The target is an NlpC/P60 domain-containing protein from Actinomycetes.

Target sequence: MVHIRGAVVAAVWAAVLAGPGAGPAAAAPLSAPGRGGPRTVLPAVRPLGDRLEPAIRYAMAHLGDPFAIGGAGPRRWDCSGLVQQAYRRAGVRLPRIAADQYRATKRIPRRSLRRGDLVFWSGNGRASGVHHVAVYLGGERYIEAPRPGFKVRVSAFSRYRPNLYGRVG

Starting minibinder sequence: MKFKKVKFKSVLIRQLTDDKFHVLLELDDGTVIDVTATLEPSNDDPASSFTLVAEDGTRLLFRGFDASLGKASEVFIA

This is the structural model for those sequences.
Amino acid sequence: MVHIRGAVVAAVWAAVLAGPGAGPAAAAPLSAPGRGGPRTVLPAVRPLGDRLEPAIRYAMAHLGDPFAIGGAGPRRWDCSGLVQQAYRRAGVRLPRIAADQYRATKRIPRRSLRRGDLVFWSGNGRASGVHHVAVYLGGERYIEAPRPGFKVRVSAFSRYRPNLYGRVG
Amino acid sequence: MKFKKVKFKSVLIRQLTDDKFHVLLELDDGTVIDVTATLEPSNDDPASSFTLVAEDGTRLLFRGFDASLGKASEVFIA
């Protein structure tokens, strides 16, 4: 006789792994005390990649960390958990679920990709089919937490080509 | 053994340890597969996929896997 009733399992994992917003708030708001005056600083128009370099540095610092289903750090990751925590280092709060991360971006064509943008894989070419996400590094390369049995790594489009692209911001 | 794609109502995959997993899979015909399985090692990586092997030797291949939900878009059984 087959048995089910893993219903309680989902609730437990969500509480442990998906502490969305459990991390500290994003970097100080625009008016952090003690820094430059109330001026809007040039960064508003800086290339997206420069603004997101802290996210890339964070993700790169975790090269070799093991993949784990539901992983959101500090040393074990799934795809969207790595992206979420990496972007948080750049002061950007993203949702926990890969499909929701895509929905939180401005959609862009592949030719517009820049270092720091997000690349996605969707089984149906729409947000509802998104099942994987990674941080674009330029040169048709991305950093990802790929799947069970693997570790955080840099991969190329030639290995597994994304089909949806998004820009925060 | 050849993988055959199955039609399913739901799938949930939970990781118990580094190489041990729990799979709850309800097929469209009402069959429920509720097993503990281990990761079949692989170095081939053209897609977001992996294979688990149940204690009875049944092989479950998952494609389009979203680890944040523990769900896959395609399931194959061998």

All structures here are models, and every effect on binding is a computed estimate that no experiment has tested.

We begin with G64Y, a mutation that is predicted to strengthen binding. Gly64, in a binder loop, only grazes the target's His131, whereas tyrosine rests against it, so a side chain here probably fills unused space. In another binder loop, Asp44 takes over from Asp45 the salt bridges to target Arg147 and Arg153. This design becomes the reference, the best so far, on which we build.

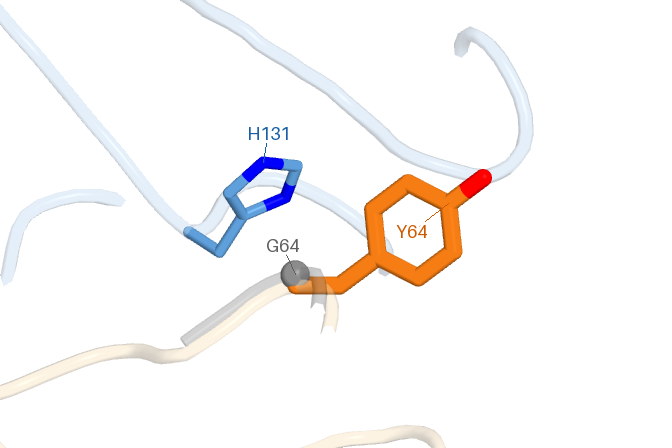
G64Y beside target His131, with the old side chain in gray, the new one in orange and the target in blue. Dashes in these pictures mark polar contacts in a single prediction; some don't hold up in repeat predictions, and the text doesn't count them.

Round two tries F65L, and predicted affinity is about the same. In this binder loop, phenylalanine touches only target Ile69, while leucine also reaches Phe67 and Pro148. Binder Gln15 stops packing against Ile69, which may offset the gain. We keep the reference.

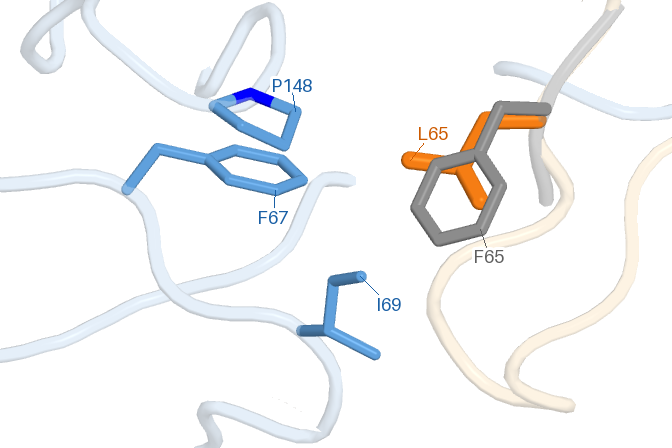
F65L with target Phe67, Ile69 and Pro148, the old binder overlaid on the new pose.

In round three, S48N/D66L is neither favored nor disfavored by the calculation. In the binder's loops, Asn48 replaces serine's hydrogen bonds to target His131 and Tyr160 with simple packing, and Leu66 lies against His131 as aspartate did. The binder shifts and its Asp44 loses the salt bridges to target Arg147 and Arg153. Neither mutation is kept.

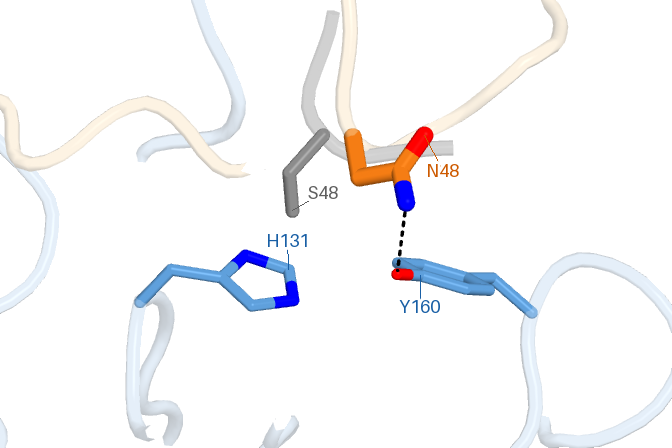
S48N with target His131 and Tyr160, the old binder overlaid on the new pose.

Round four combines S48N/F65L and leaves predicted binding essentially unchanged. Binder Leu65 again spans the target's hydrophobic patch of Phe67, Ile69 and Pro148, while Asn48 touches target Tyr160 without serine's hydrogen bonds. The reference stands.

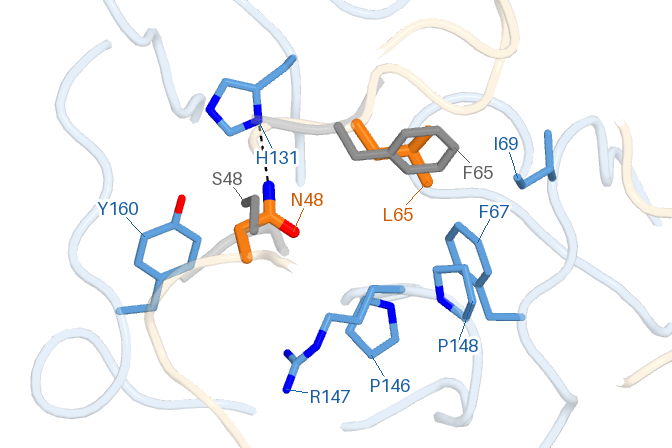
S48N/F65L with target Phe67, Ile69, His131, Pro148 and Tyr160.

Round five brings A47P/F65L, which is expected to be a stronger binder. The pose shifts, and where the binder's loop residue Ala47 only brushed target Tyr160, proline sits against the ring and makes a backbone hydrogen bond to target Arg147. Leu65 covers the same patch as before. Since F65L alone was neutral, the gain likely needs the proline, which may stiffen the loop in a useful shape. Both mutations enter the reference.

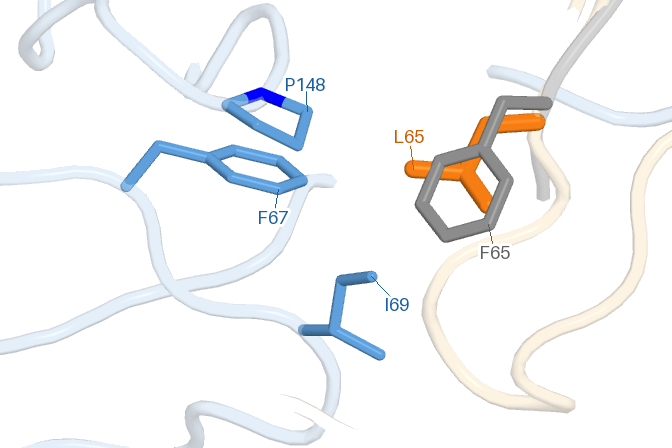
F65L against target Phe67, Ile69 and Pro148, with the old binder superimposed on the new pose.

With T17V/A67F in round six, predicted affinity is far lower. Binder loop position 17 makes no lasting contact with either side chain. At loop position 67, phenylalanine keeps alanine's contacts and adds target Arg147 and Pro148, but the binder moves and its Asp18 loses a salt bridge to target Arg76. The ring may be too bulky here, although this pair cannot separate the two effects. We discard both.

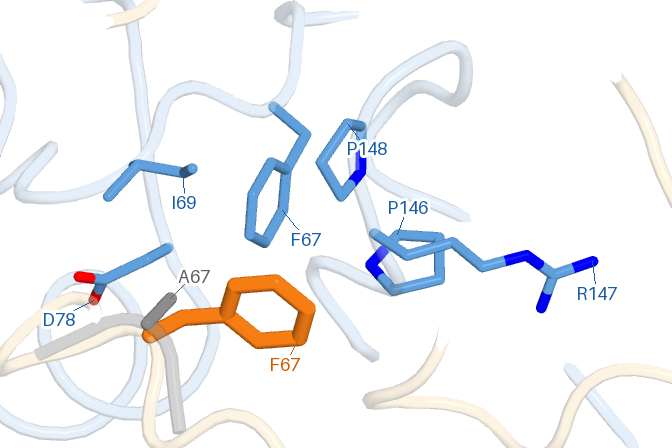
A67F among target Phe67, Ile69, Asp78, Arg147 and Pro148.

Round seven applies S48N/D66L to the current reference, and the calculation favors it. Binder residues 48 and 66 still meet target Tyr160 and His131, respectively. Binder Ser68 gains contact with target Arg96, while binder Ala67 loses target Ile69. These small changes do not clearly explain the gain. One possibility is that Ser48 has already lost its hydrogen bonds in this reference, so replacing it costs less than in round three. We carry the pair forward.

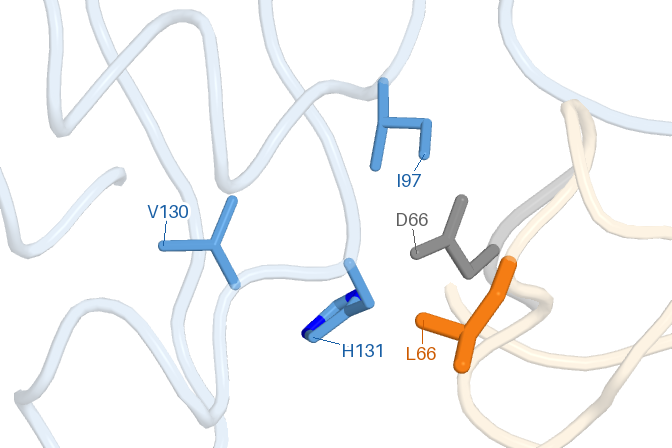
D66L near target Ile97, Val130 and His131.

Round eight, D45E, makes no appreciable difference to predicted binding. Either acid in this binder loop only skims target Arg147, so the extra length apparently finds nothing to hold. Asp45 stays.

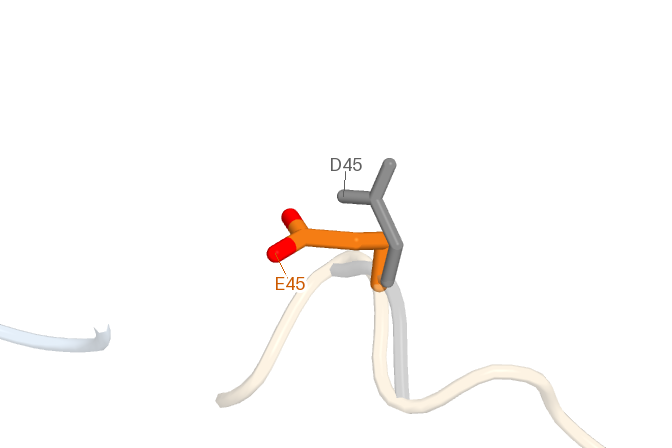
D45E, with no target residue close enough to draw.

In round nine, P46D/S49E is expected to bind about as well as the reference, which we retain. Binder loop residue 46 remains at the fringe of target Arg147. Strand residue 49 bonds to that arginine through its backbone, which glutamate does just as serine did. Neither new acid forms a salt bridge, a reminder that complementary charges also need the right geometry.

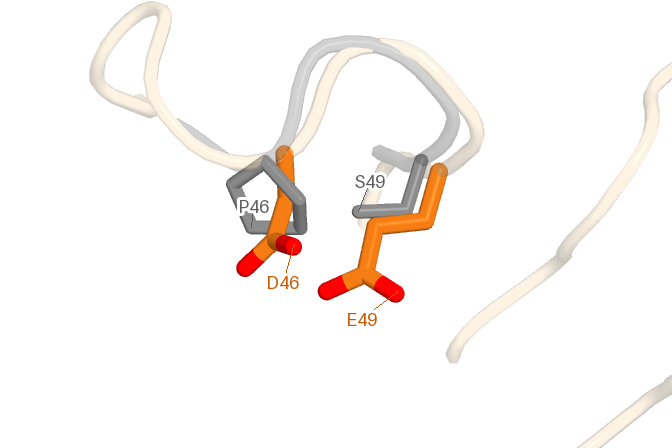
P46D/S49E, with no target residue near enough to be shown.

Round ten tests A67S, and predicted affinity holds level. Serine preserves alanine's packing with target Phe67 and Asp78 and its backbone hydrogen bond to Gly70, and adds a hydrogen bond to Asp78. That bond may only repay the cost of taking a hydroxyl out of water. The binder keeps Ala67.

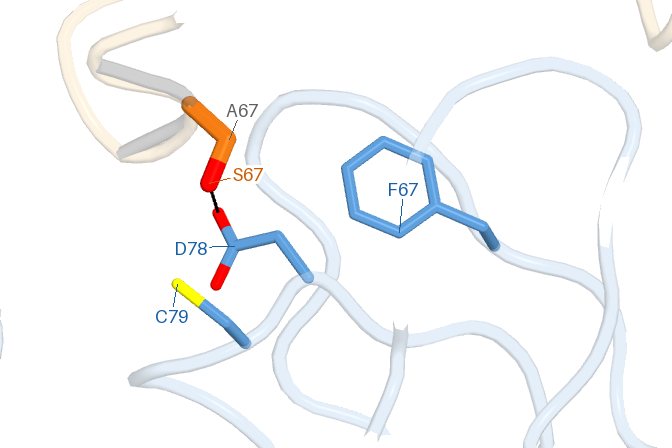
A67S beside target Phe67, Asp78 and Cys79.

For round eleven we have A67I/L69Y, predicted to weaken binding greatly. In the binder loop, Tyr69 leans on target Ile97 as leucine did. Ile67 keeps alanine's packing partners but loses the backbone hydrogen bond to target Gly70, and neighboring Ser68 loses its own to target Asp78. Isoleucine's branching may push the backbone away, though the tyrosine could share the blame. Both are dropped.

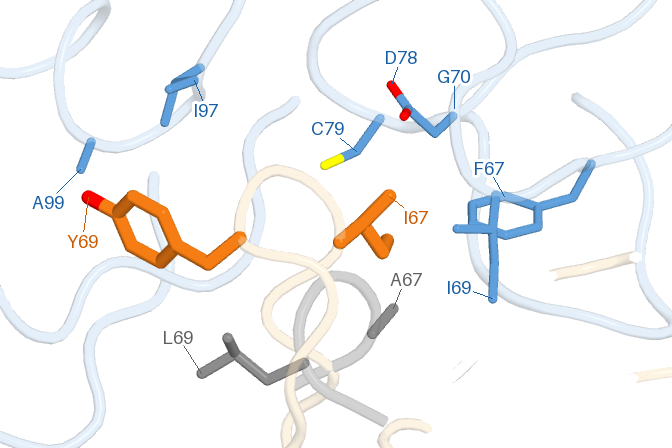
A67I/L69Y with target Phe67, Ile69, Gly70, Asp78 and Ile97.

Round twelve, L39V/S68N, is strongly disfavored by the calculation. On a binder strand, Val39 keeps leucine's contact with target Pro148 and adds Gly149. In the loop, Asn68 retains the backbone bond to target Asp78, adds one to Trp13, and trades Arg96 for Ile97. The binder repositions, and its Asp44 loses both the salt bridge to target Arg147 and contact with Phe150. Those losses plausibly outweigh the gains, but we cannot assign them to either mutation. The reference is unchanged.

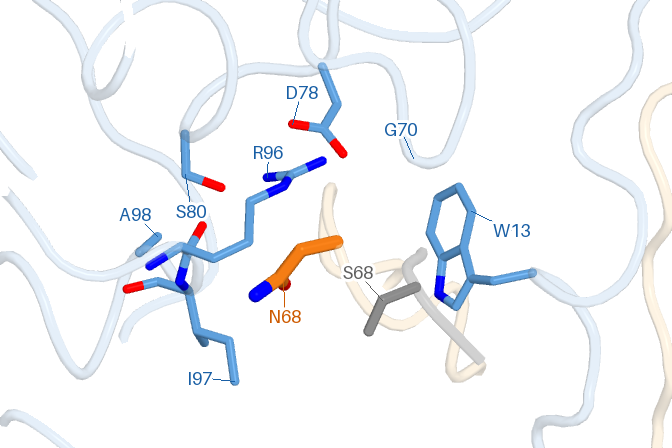
S68N with target Trp13, Asp78, Arg96 and Ile97, the old binder overlaid on the new pose.

Round thirteen introduces N48G/Y64G, and we expect a weaker binder. Without side chains, binder positions 48 and 64 scarcely reach their target partners, Tyr160 and His131, and binder Pro47 loses its hydrogen bond to target Arg147. Lost packing and floppier loops could both contribute. We keep neither glycine.

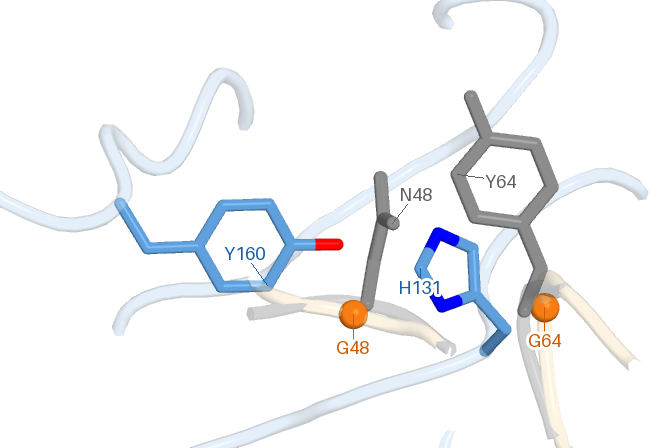
N48G/Y64G with target His131 and Tyr160, the old binder superimposed on the new pose.

In round fourteen, P47A lowers predicted affinity. Alanine gives up the backbone hydrogen bond to target Arg147 and most of the contact with Tyr160. This single reversal isolates the contribution of the binder's proline, which stays.

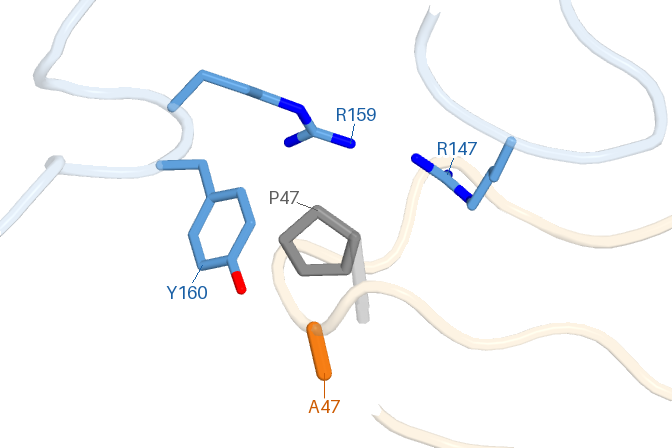
P47A near target Arg147, Arg159 and Tyr160.

Round fifteen is Y64S, and the calculation shows no real preference. Serine still nestles against target His131, so the advantage over glycine seems not to require an aromatic ring. Tyr64 remains in the reference.

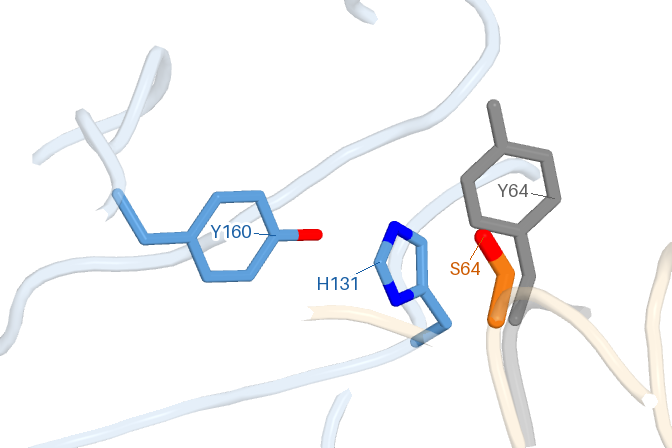
Y64S beside target His131 and Tyr160.

Round sixteen pairs Y64G/L65F, giving what is expected to be a much weaker binder. Gly64 largely lets go of target His131, while Phe65 touches the same hydrophobic patch as leucine. Binder Pro47 again loses its bond to target Arg147. The contacts do not fully explain so large a drop, and since phenylalanine and leucine were interchangeable in round two, context may matter. We set the pair aside.

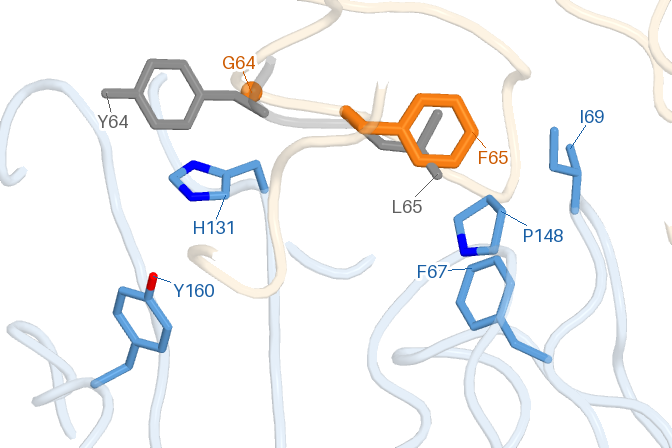
Y64G/L65F with target Phe67, Ile69, His131, Pro148 and Tyr160.

In round seventeen, L65Y is predicted to weaken binding sharply. Tyrosine retains target Ile69 but loses Phe67 and Pro148, and binder Ser42 parts from target Phe150. A long, rigid side chain with a polar tip probably fits this nonpolar patch poorly. Leu65 stays.

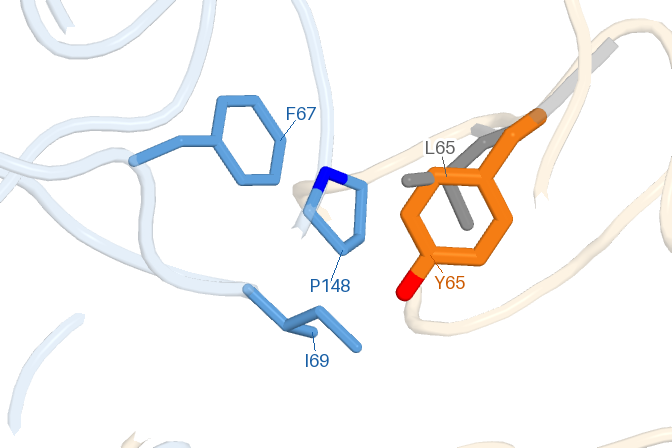
L65Y with target Phe67, Ile69 and Pro148.

The best design overall is therefore the reference from round seven. It carries A47P/S48N/G64Y/F65L/D66L, its predicted affinity is far higher than that of the starting design, and its interface is modeled with confidence.

Final sequence: MKFKKVKFKSVLIRQLTDDKFHVLLELDDGTVIDVTATLEPSNDDPPNSFTLVAEDGTRLLFRYLLASLGKASEVFIA

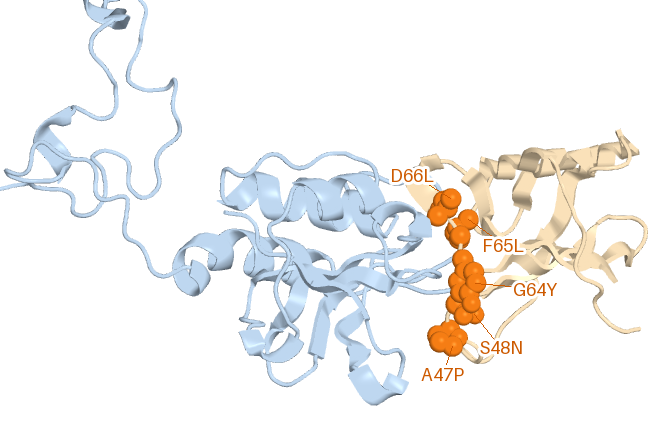
The whole final complex, with the target in pale blue, the binder in pale orange and the side chains that differ from the start as orange spheres.

So what does this target want from a binder? The predictions favor nonpolar cover for target Phe67, Ile69 and Pro148, supplied by binder Leu65 together with the strand residues Ile13, Phe21, Leu39 and Phe50. They favor a small residue at binder position 67, alanine or serine, followed by Ser68, with the loop's backbone bonded to target Gly70 and Asp78 and its Leu69 resting on target Ile97. Against target His131 lie binder Leu66 and a side chain at position 64, where serine serves about as well as tyrosine.

In the other main binder loop, the predictions favor proline at 47, which joins Asn48 on target Tyr160, though Asn48 and Leu66 show their benefit only as a pair and in one background. The salt bridges come from binder Asp44, facing target Arg147, Arg153 and Arg159, and binder Asp18, facing target Arg76. Neither acid is mutated in these rounds, and extra acids at binder positions 46 and 49 bring no predicted gain.

The clearest things to avoid in the binder are tyrosine at 65 and alanine at 47. With less certainty, because the evidence comes from paired mutations, the predictions also disfavor bulk at 67, glycines at 48 and 64, and L39V/S68N. Here, a new contact is seldom worth disturbing the backbone hydrogen bonds and salt bridges already in place.